Researcher: The binder covers a face of beta strands and the neighbouring loops on our target, a DUF4279 domain-containing protein.

The target sequence is: MERYTLDLLIDHPDMSPDTITRRLGLAPQYSWARGEPRRTPAGTRLGGVRRETMWRHVIRKKGRRNFFGGLREFVTRLRRKRDFLAQLTSGGGRVTLIVNLPGDVNMGDVLEPQTLRLLSELGMELGVEVFPKMR

The starting design, a 67-residue minibinder, is: SIEWWEKLMDPVVVAYQNAGQSEEALKDYKRAVKKLKRNLPKLDPNSYHGKQILKEYGPFIEKALKV

This is the structural model for those sequences.
């Protein structure tokens, strides 16, 4: 059973999602390129075209609930991609890491200074989002 | 995860696009809208994913609110 998920999200004005996949060595669960017709993930047309590239890689965590620890482990591995992440942000892109938490349990963790330093070093934004059950 | 919202919104989009075709299609749209309205208060417009949902689906949500 999943305890939480991490989303690595990249928005970029024009870099192709295939380039992002190749340079990071991470397969996205969902992506689109600038100029692509707008569709839902199920394939339904929404009208218009994508104004920028979006790329989303999902990490599903089933073990312990220490989500900032899991985040630190992932971000530490991304240090090998520092130059590419810098290229993304210097080119107008955004690199965001979202912790997605279930809304039906008491969950908490402490974000340590060294983790903050790693995020800053890599130019990454951090979000925490809670998702209650759908009715 | 954002997949939660995507699963809610896809039926609304599909049903809206079909709603003018028959009484059954209109009924399906009203059902999808009812479920959307029930869950919409759970959307945070300030979160990353909340902003993305409003950006992607805003016109469909606005139309649904008038039903």
């Amino acid at each position: 059973m999943e305890r939480y998920t991490l989303d690595l999200l990249i928005d970029h004005p024009d870099m192709s999602p295939d380039t992002i996949t190749r340079r990071l060595g991470l397969a996205p669960q969902y992506s689109w390129a600038r100029g692509e017709p707008r569709r839902t993930p199920a394939g339904t047309r929404l009208g218009g075209v994508r104004r920028e590239t979006m790329w989303r890689h999902v990490i599903r965590k089933k073990g312990r609930r220490n989500f900032f620890g899991g985040l630190r482990e992932f971000v530490t591995r991304l240090r090998r991609k520092r130059d590419f992440l810098a290229q993304l942000t210097s080119g107008g892109g955004r690199v965001t890491l979202i912790v997605n938490l279930p809304g039906d349990v008491n969950m908490g963790d402490v974000l340590e200074p060294q983790t903050l330093r790693l995020l800053s070093e890599l130019g990454m934004e951090l979000g925490v989002e809670v998702f209650p059950k759908m009715r | 995860s954002i997949e939660w919202w995507e699963k809610l919104m896809d039926p609304v989009v599909v049903a809206y696009q079909n709603a003018g075709q028959s009484e059954e299609a209109l009924k399906d749209y009203k059902r999808a809208v009812k479920k959307l309205k029930r869950n919409l208060p759970k959307l945070d417009p300030n979160s990353y994913h909340g902003k993305q949902i409003l950006k992607e689906y805003g016109p469909f949500i606005e139309k649904a609110l008038k039903v």

How do they meet?

Modeller: Binder helix 1 lies along the target loop around T40, helix 2 meets the target's C-terminal tail, and helix 3 reaches both the strands and that loop. All structures and binding effects here are computed, not measured. Each variant is compared with the parent, the best design so far.

Researcher: What happens with L8V in helix 1 and Y57R in helix 3?

Modeller: The pair is predicted to weaken binding. Valine loses leucine's contact with target M134, while arginine keeps tyrosine's contact with target L46 but not T40. Binder E6 also loses its salt bridge to target R56. Poorer packing may be responsible, though neither substitution is isolated.

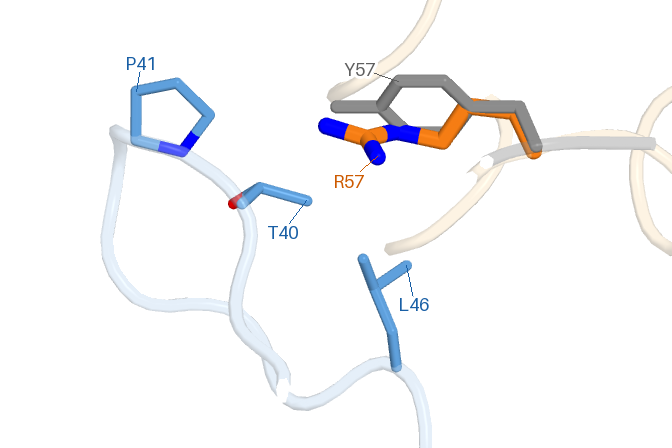
Y57R beside target T40, P41 and L46, with the old side chain gray, the new one orange and target residues blue. Each close-up shows one of several predicted models, with close polar atoms joined by dashes; some don't hold up in repeat predictions, and the text doesn't count them.

Researcher: And V13T with Q17W, both in helix 1?

Modeller: Predicted binding is about the same, so the parent stays. Binder position 13 trades target T44 and L46 for T40. Tryptophan, like glutamine, hydrogen-bonds to the backbone of target R45, which may explain why its bulk is tolerated.

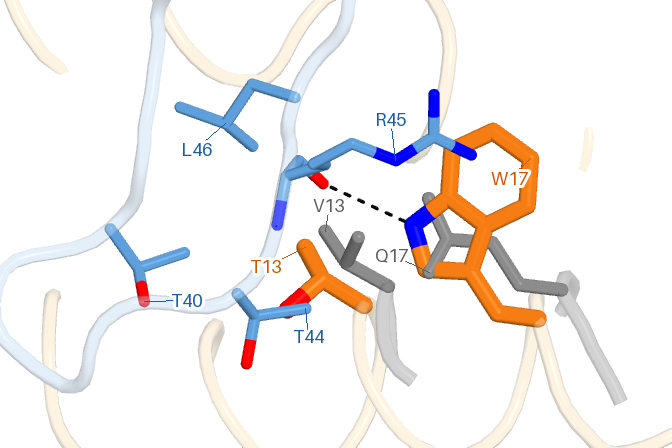
V13T and Q17W with target T40, T44, R45 and L46.

Researcher: What about W4Y in helix 1 and N39Y in helix 2?

Modeller: That variant comes out behind in the prediction. Binder Y4 still touches target M134, but the smaller ring loses P132. Binder Y39 preserves asparagine's contacts, yet nearby K42 loses its hydrogen bond to the backbone of target K133. The fit along the tail seems to suffer.

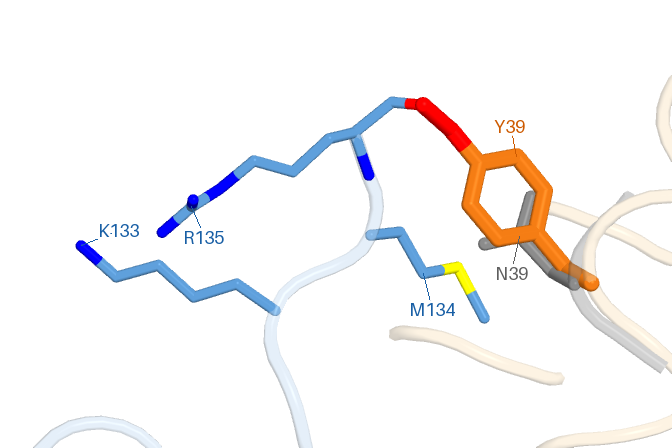
N39Y beside target K133, M134 and R135.

Researcher: How do Y48K and E56I fare in helix 3?

Modeller: They are expected to hurt badly, and the binder cannot be placed reliably. In the parent, Y48 lies against target L9, T96 and I98 and hydrogen-bonds to D11, while binder E56 forms salt bridges with target R38 and R50. Lysine brings charge to a largely nonpolar patch, and isoleucine cannot pair with arginines. Either mismatch could matter.

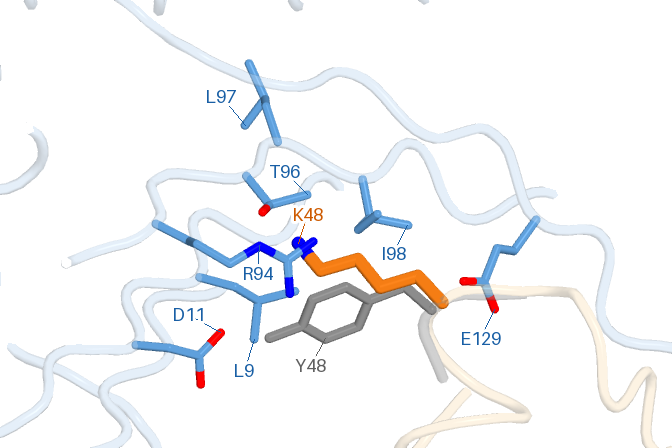
Y48K, laid onto the parent's pose, among target L9, D11, T96, I98 and E129.

Researcher: Suppose we combine I2L, in the opening loop, with L8E.

Modeller: The prediction is essentially unchanged, and neither is kept. Leucine rests against target R56 as isoleucine does. Binder E8 gives up target M134, which suggests that this contact from position 8 is dispensable.

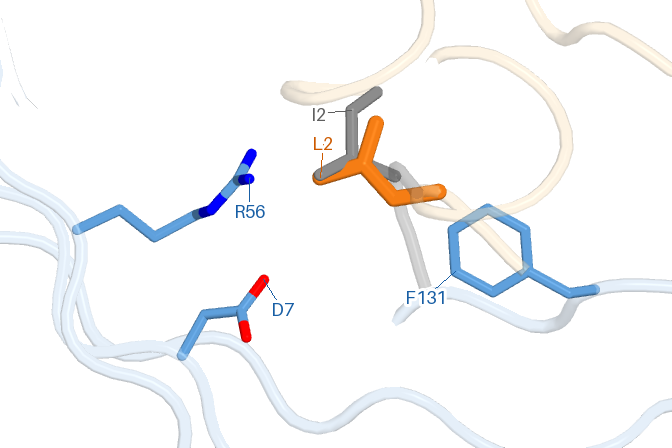
I2L near target D7, R56 and F131.

Researcher: What of R38K in helix 2 and E62K in helix 3?

Modeller: They come out about level in the prediction, leaving the parent in place. Binder K38 still touches target R135 but drops arginine's hydrogen bond to its backbone, apparently at little cost. Binder position 62 has no lasting target contact with either charge.

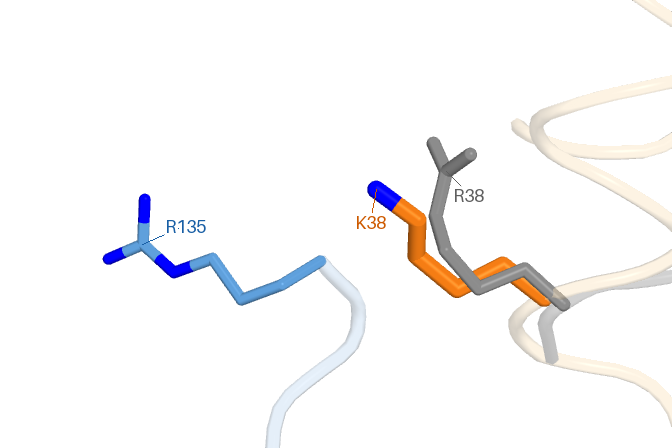
R38K next to target R135.

Researcher: And E3S, in the opening loop, with N39R?

Modeller: Weaker binding is predicted. Serine forfeits glutamate's salt bridge to target R60. Binder R39 maintains the contacts with target M134 and R135, but binder W5, L8 and R38 each lose a contact near the target's C terminus. The longer, positive side chain may unsettle that region, though the lost bridge could also contribute.

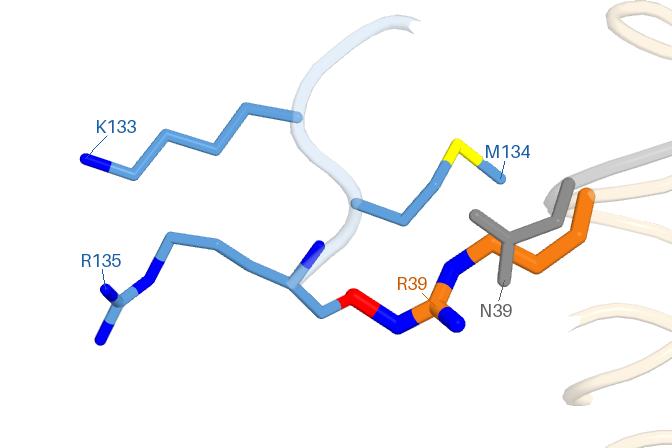
N39R alongside target K133, M134 and R135.

Researcher: What do G50L and Q52Y do in helix 3?

Modeller: They are expected to hurt, and the binder's placement becomes uncertain. In the parent, G50 only grazes target E129, and Q52 grazes target W32. Larger side chains may not fit here, but those faint contacts cannot settle the cause.

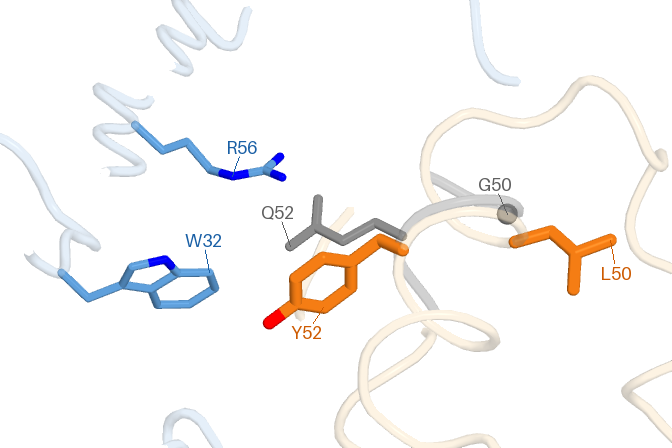
Q52Y and G50L with target W32 and R56.

Researcher: How about K7E and D10E in helix 1?

Modeller: This pair is predicted to strengthen binding, and it becomes the parent. Binder E10 keeps aspartate's hydrogen bonds to target T40 and T44 and adds packing against A42, plausibly through its extra methylene. Binder position 7 has no persistent contact either way, although a negative charge might suit this arginine-rich surface.

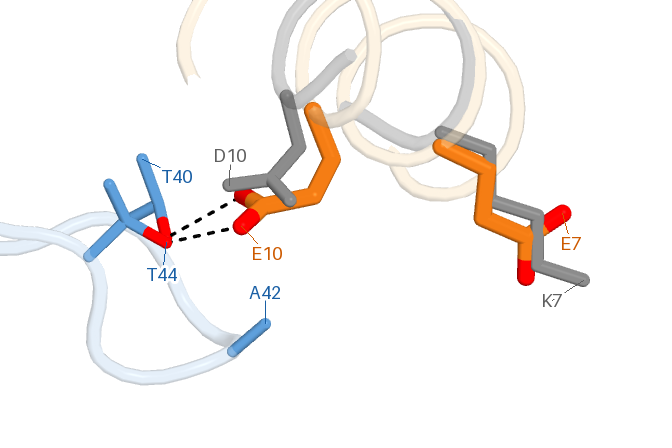
D10E and K7E with target T40, A42 and T44.

Researcher: What follows from E3F with Q52R?

Modeller: The variant comes out ahead in the prediction, so both carry forward. Binder F3 exchanges the salt bridge with target R60 for packing against Y30 and P41, whose rings suit an aromatic partner. Binder I2 and W4 gain hydrogen bonds to target R56 and P132, respectively. Binder R52 sits near the similarly charged target R56, which looks unfavorable, so the gain may come from the binder's N-terminal end.

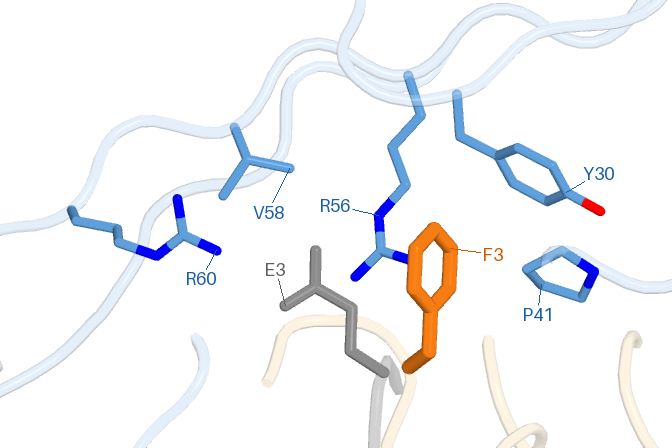
E3F among target Y30, P41, R56, V58 and R60.

Researcher: And E6R in helix 1 with N39S?

Modeller: Binding is predicted to weaken sharply, with no dependable bound arrangement. The parent's E6 rests on target P41, while its N39 touches target M134 and hydrogen-bonds to the backbone of R135. Arginine may be repelled by nearby target R56, and serine may be too short to reach the tail.

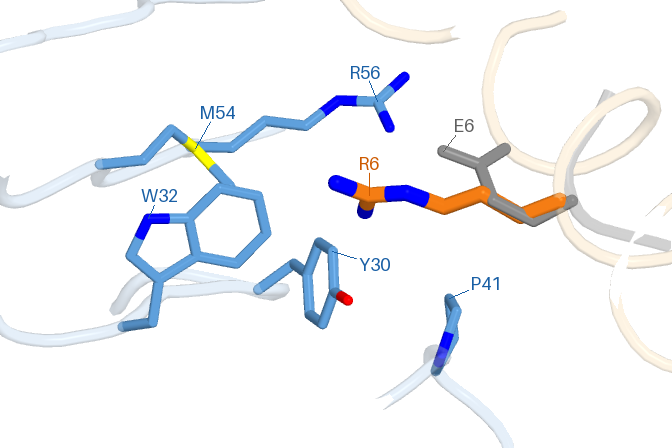
E6R, laid onto the parent's pose, near target Y30, W32, P41, M54 and R56.

Researcher: What if E10D is paired with G50Y?

Modeller: That falls far behind in the prediction. Binder D10 loses the hydrogen bonds to target T40 and T44, binder Y50 finds no stable partner, and binder Y48 loses its bond to target D11. Aspartate does make those loop bonds in the starting design, so tyrosine replacing glycine may be shifting the binder.

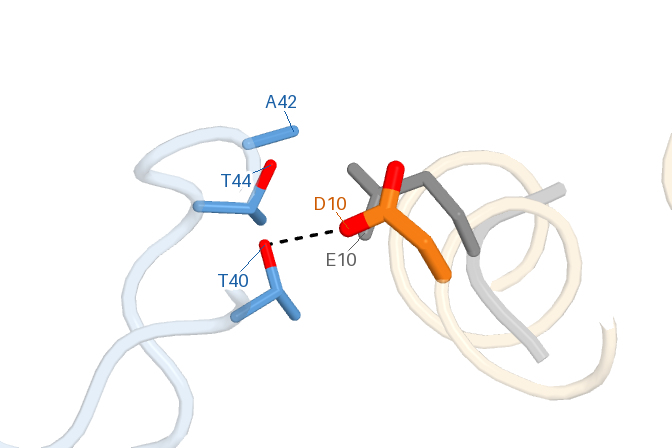
E10D beside target T40, A42 and T44.

Researcher: How do the prolines I2P and E56P fare?

Modeller: They are expected to hurt greatly. Binder P2 retains a backbone hydrogen bond with target R56 and contact with V58. Binder P56, however, loses the salt bridges to target R38 and R50 and the backbone hydrogen bond to that same R38. Proline can also distort a helix, making E56P the likelier cause.

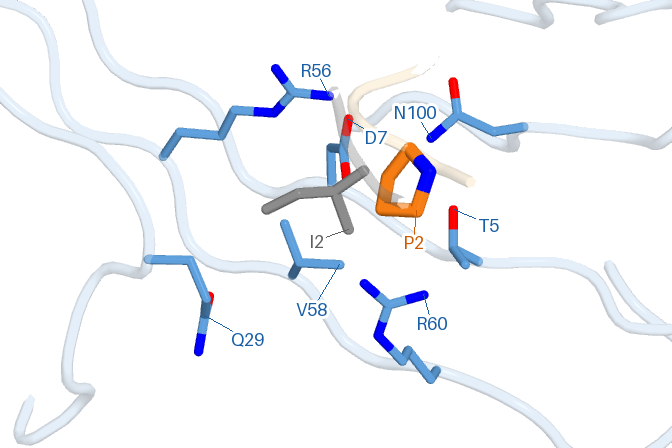
I2P with target Q29, R56, V58 and R60.

Researcher: What about A15G in helix 1 with N39H?

Modeller: Together they are expected to help, and both join the parent. Binder H39 keeps the contact with target M134 and the hydrogen bond to the R135 backbone, and adds packing against R135. Its compact ring may suit the tail. Binder position 15 has no regular contact before or after, and binder R38 and K42 lose some tail contacts, so the contacts explain the gain only partly.

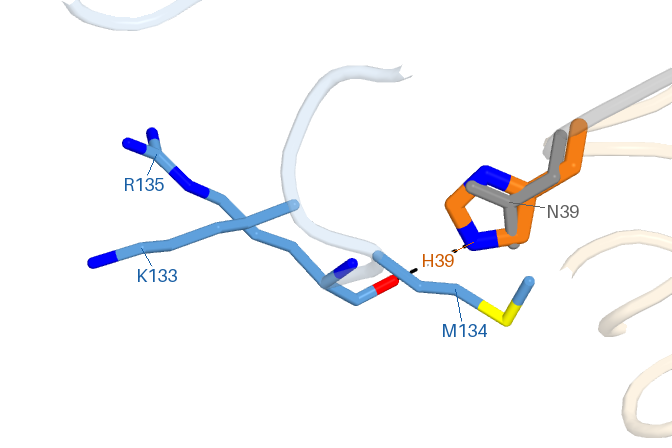
N39H beside target K133, M134 and R135.

Researcher: And the neighbouring substitutions E56D and Y57W?

Modeller: Much weaker binding is predicted. Binder D56 keeps the salt bridge to target R50 but loses that to target R38, perhaps for lack of reach. Binder W57 adds contact with target P41, while binder F3 leaves target Y30 and binder I2 loses its hydrogen bond to target R56. Even conservative substitutions can apparently rearrange an interface.

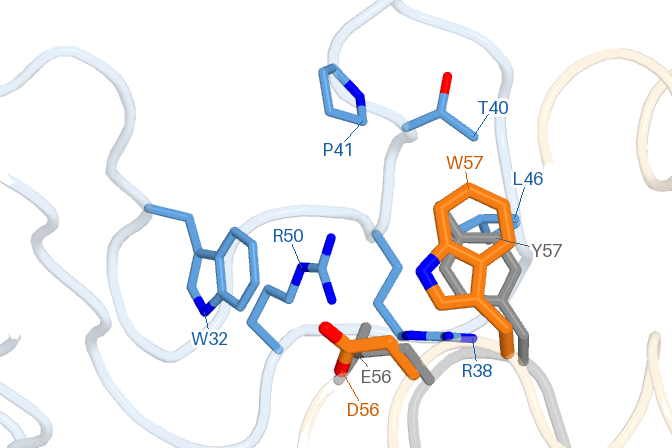
E56D and Y57W among target R38, T40, P41, L46 and R50.

Researcher: What does E10D do alongside R38E?

Modeller: The pair is predicted to weaken binding. Binder D10 holds the hydrogen bonds to target T40 and T44 but loses A42, again suggesting that glutamate's length is useful. Binder E38 loses arginine's bond to the backbone of target R135 and forms no lasting salt bridge in return.

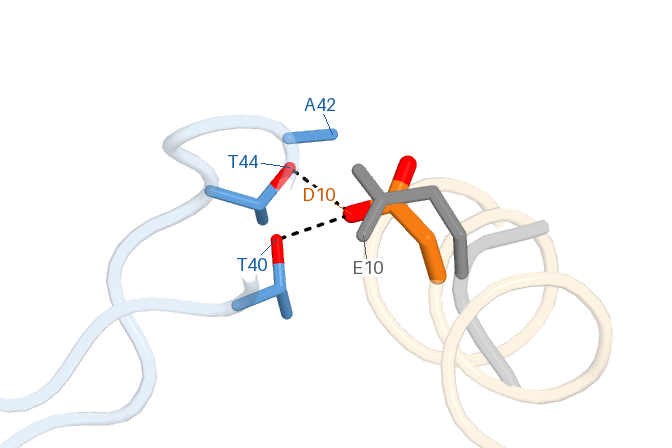
E10D with target T40, A42 and T44.

Researcher: And V13K with Y48F?

Modeller: This variant lands far behind in the prediction, without a trustworthy placement. Phenylalanine lacks the hydroxyl that lets binder Y48 hydrogen-bond to target D11, and lysine puts a charge where binder V13 meets the nonpolar target L46. Either change could account for it.

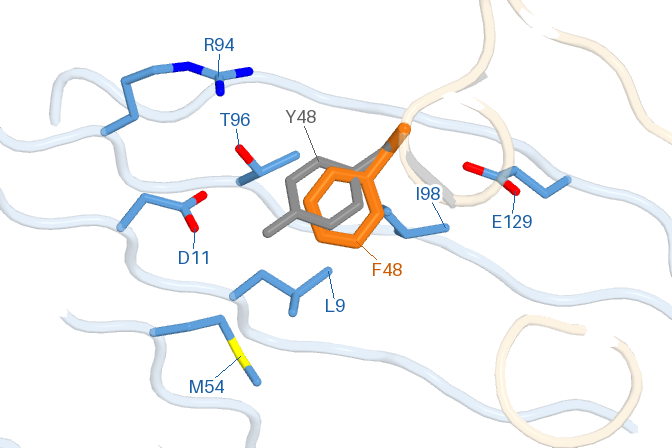
Y48F, laid onto the parent's pose, near target L9, D11, I98 and E129.

Researcher: Which design is best overall?

Modeller: The one carrying E3F, K7E, D10E, A15G, N39H and Q52R. It comes out far ahead of the start in the prediction, with a confidently modelled interface.

Its sequence is: SIFWWEELMEPVVVGYQNAGQSEEALKDYKRAVKKLKRHLPKLDPNSYHGKRILKEYGPFIEKALKV

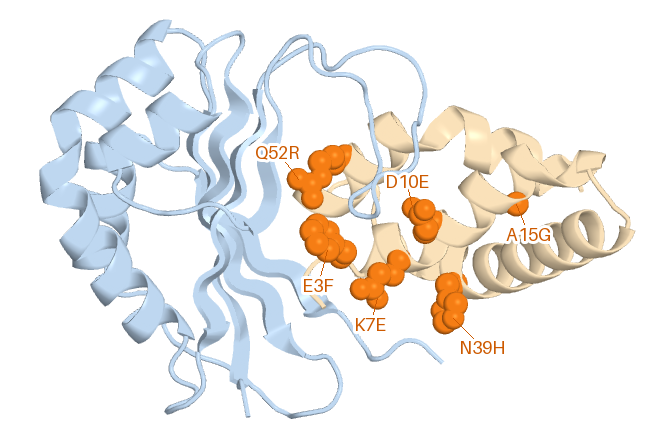
The whole final complex, with the target pale blue, the binder pale orange and side chains that differ from the start as orange spheres.

Researcher: So what does this target want from a binder?

Modeller: The substitutions come in pairs, so individual preferences are inferences. On the strands, the predictions favor tyrosine at binder position 48, covering target L9 and I98 while bonding to D11. Beside it, binder H49, never varied, engages target D7, E129 and F131.

Around the target's loop, they favor glutamate at binder position 10 for target T40, A42 and T44, and at binder position 56 for target R38 and R50. Binder V13, Y57 and F60 give target L46 nonpolar cover, and an aromatic ring at binder position 3 suits target Y30 and P41. At the target's tail, they favor binder W4 and H39, which combine packing with hydrogen bonds to its backbone.

In the binder, the predictions argue against shortening the glutamates at 10 and 56, putting proline or isoleucine at 56, replacing Y48 or Y57, adding bulk at G50, or placing positive charge at 6 or 13.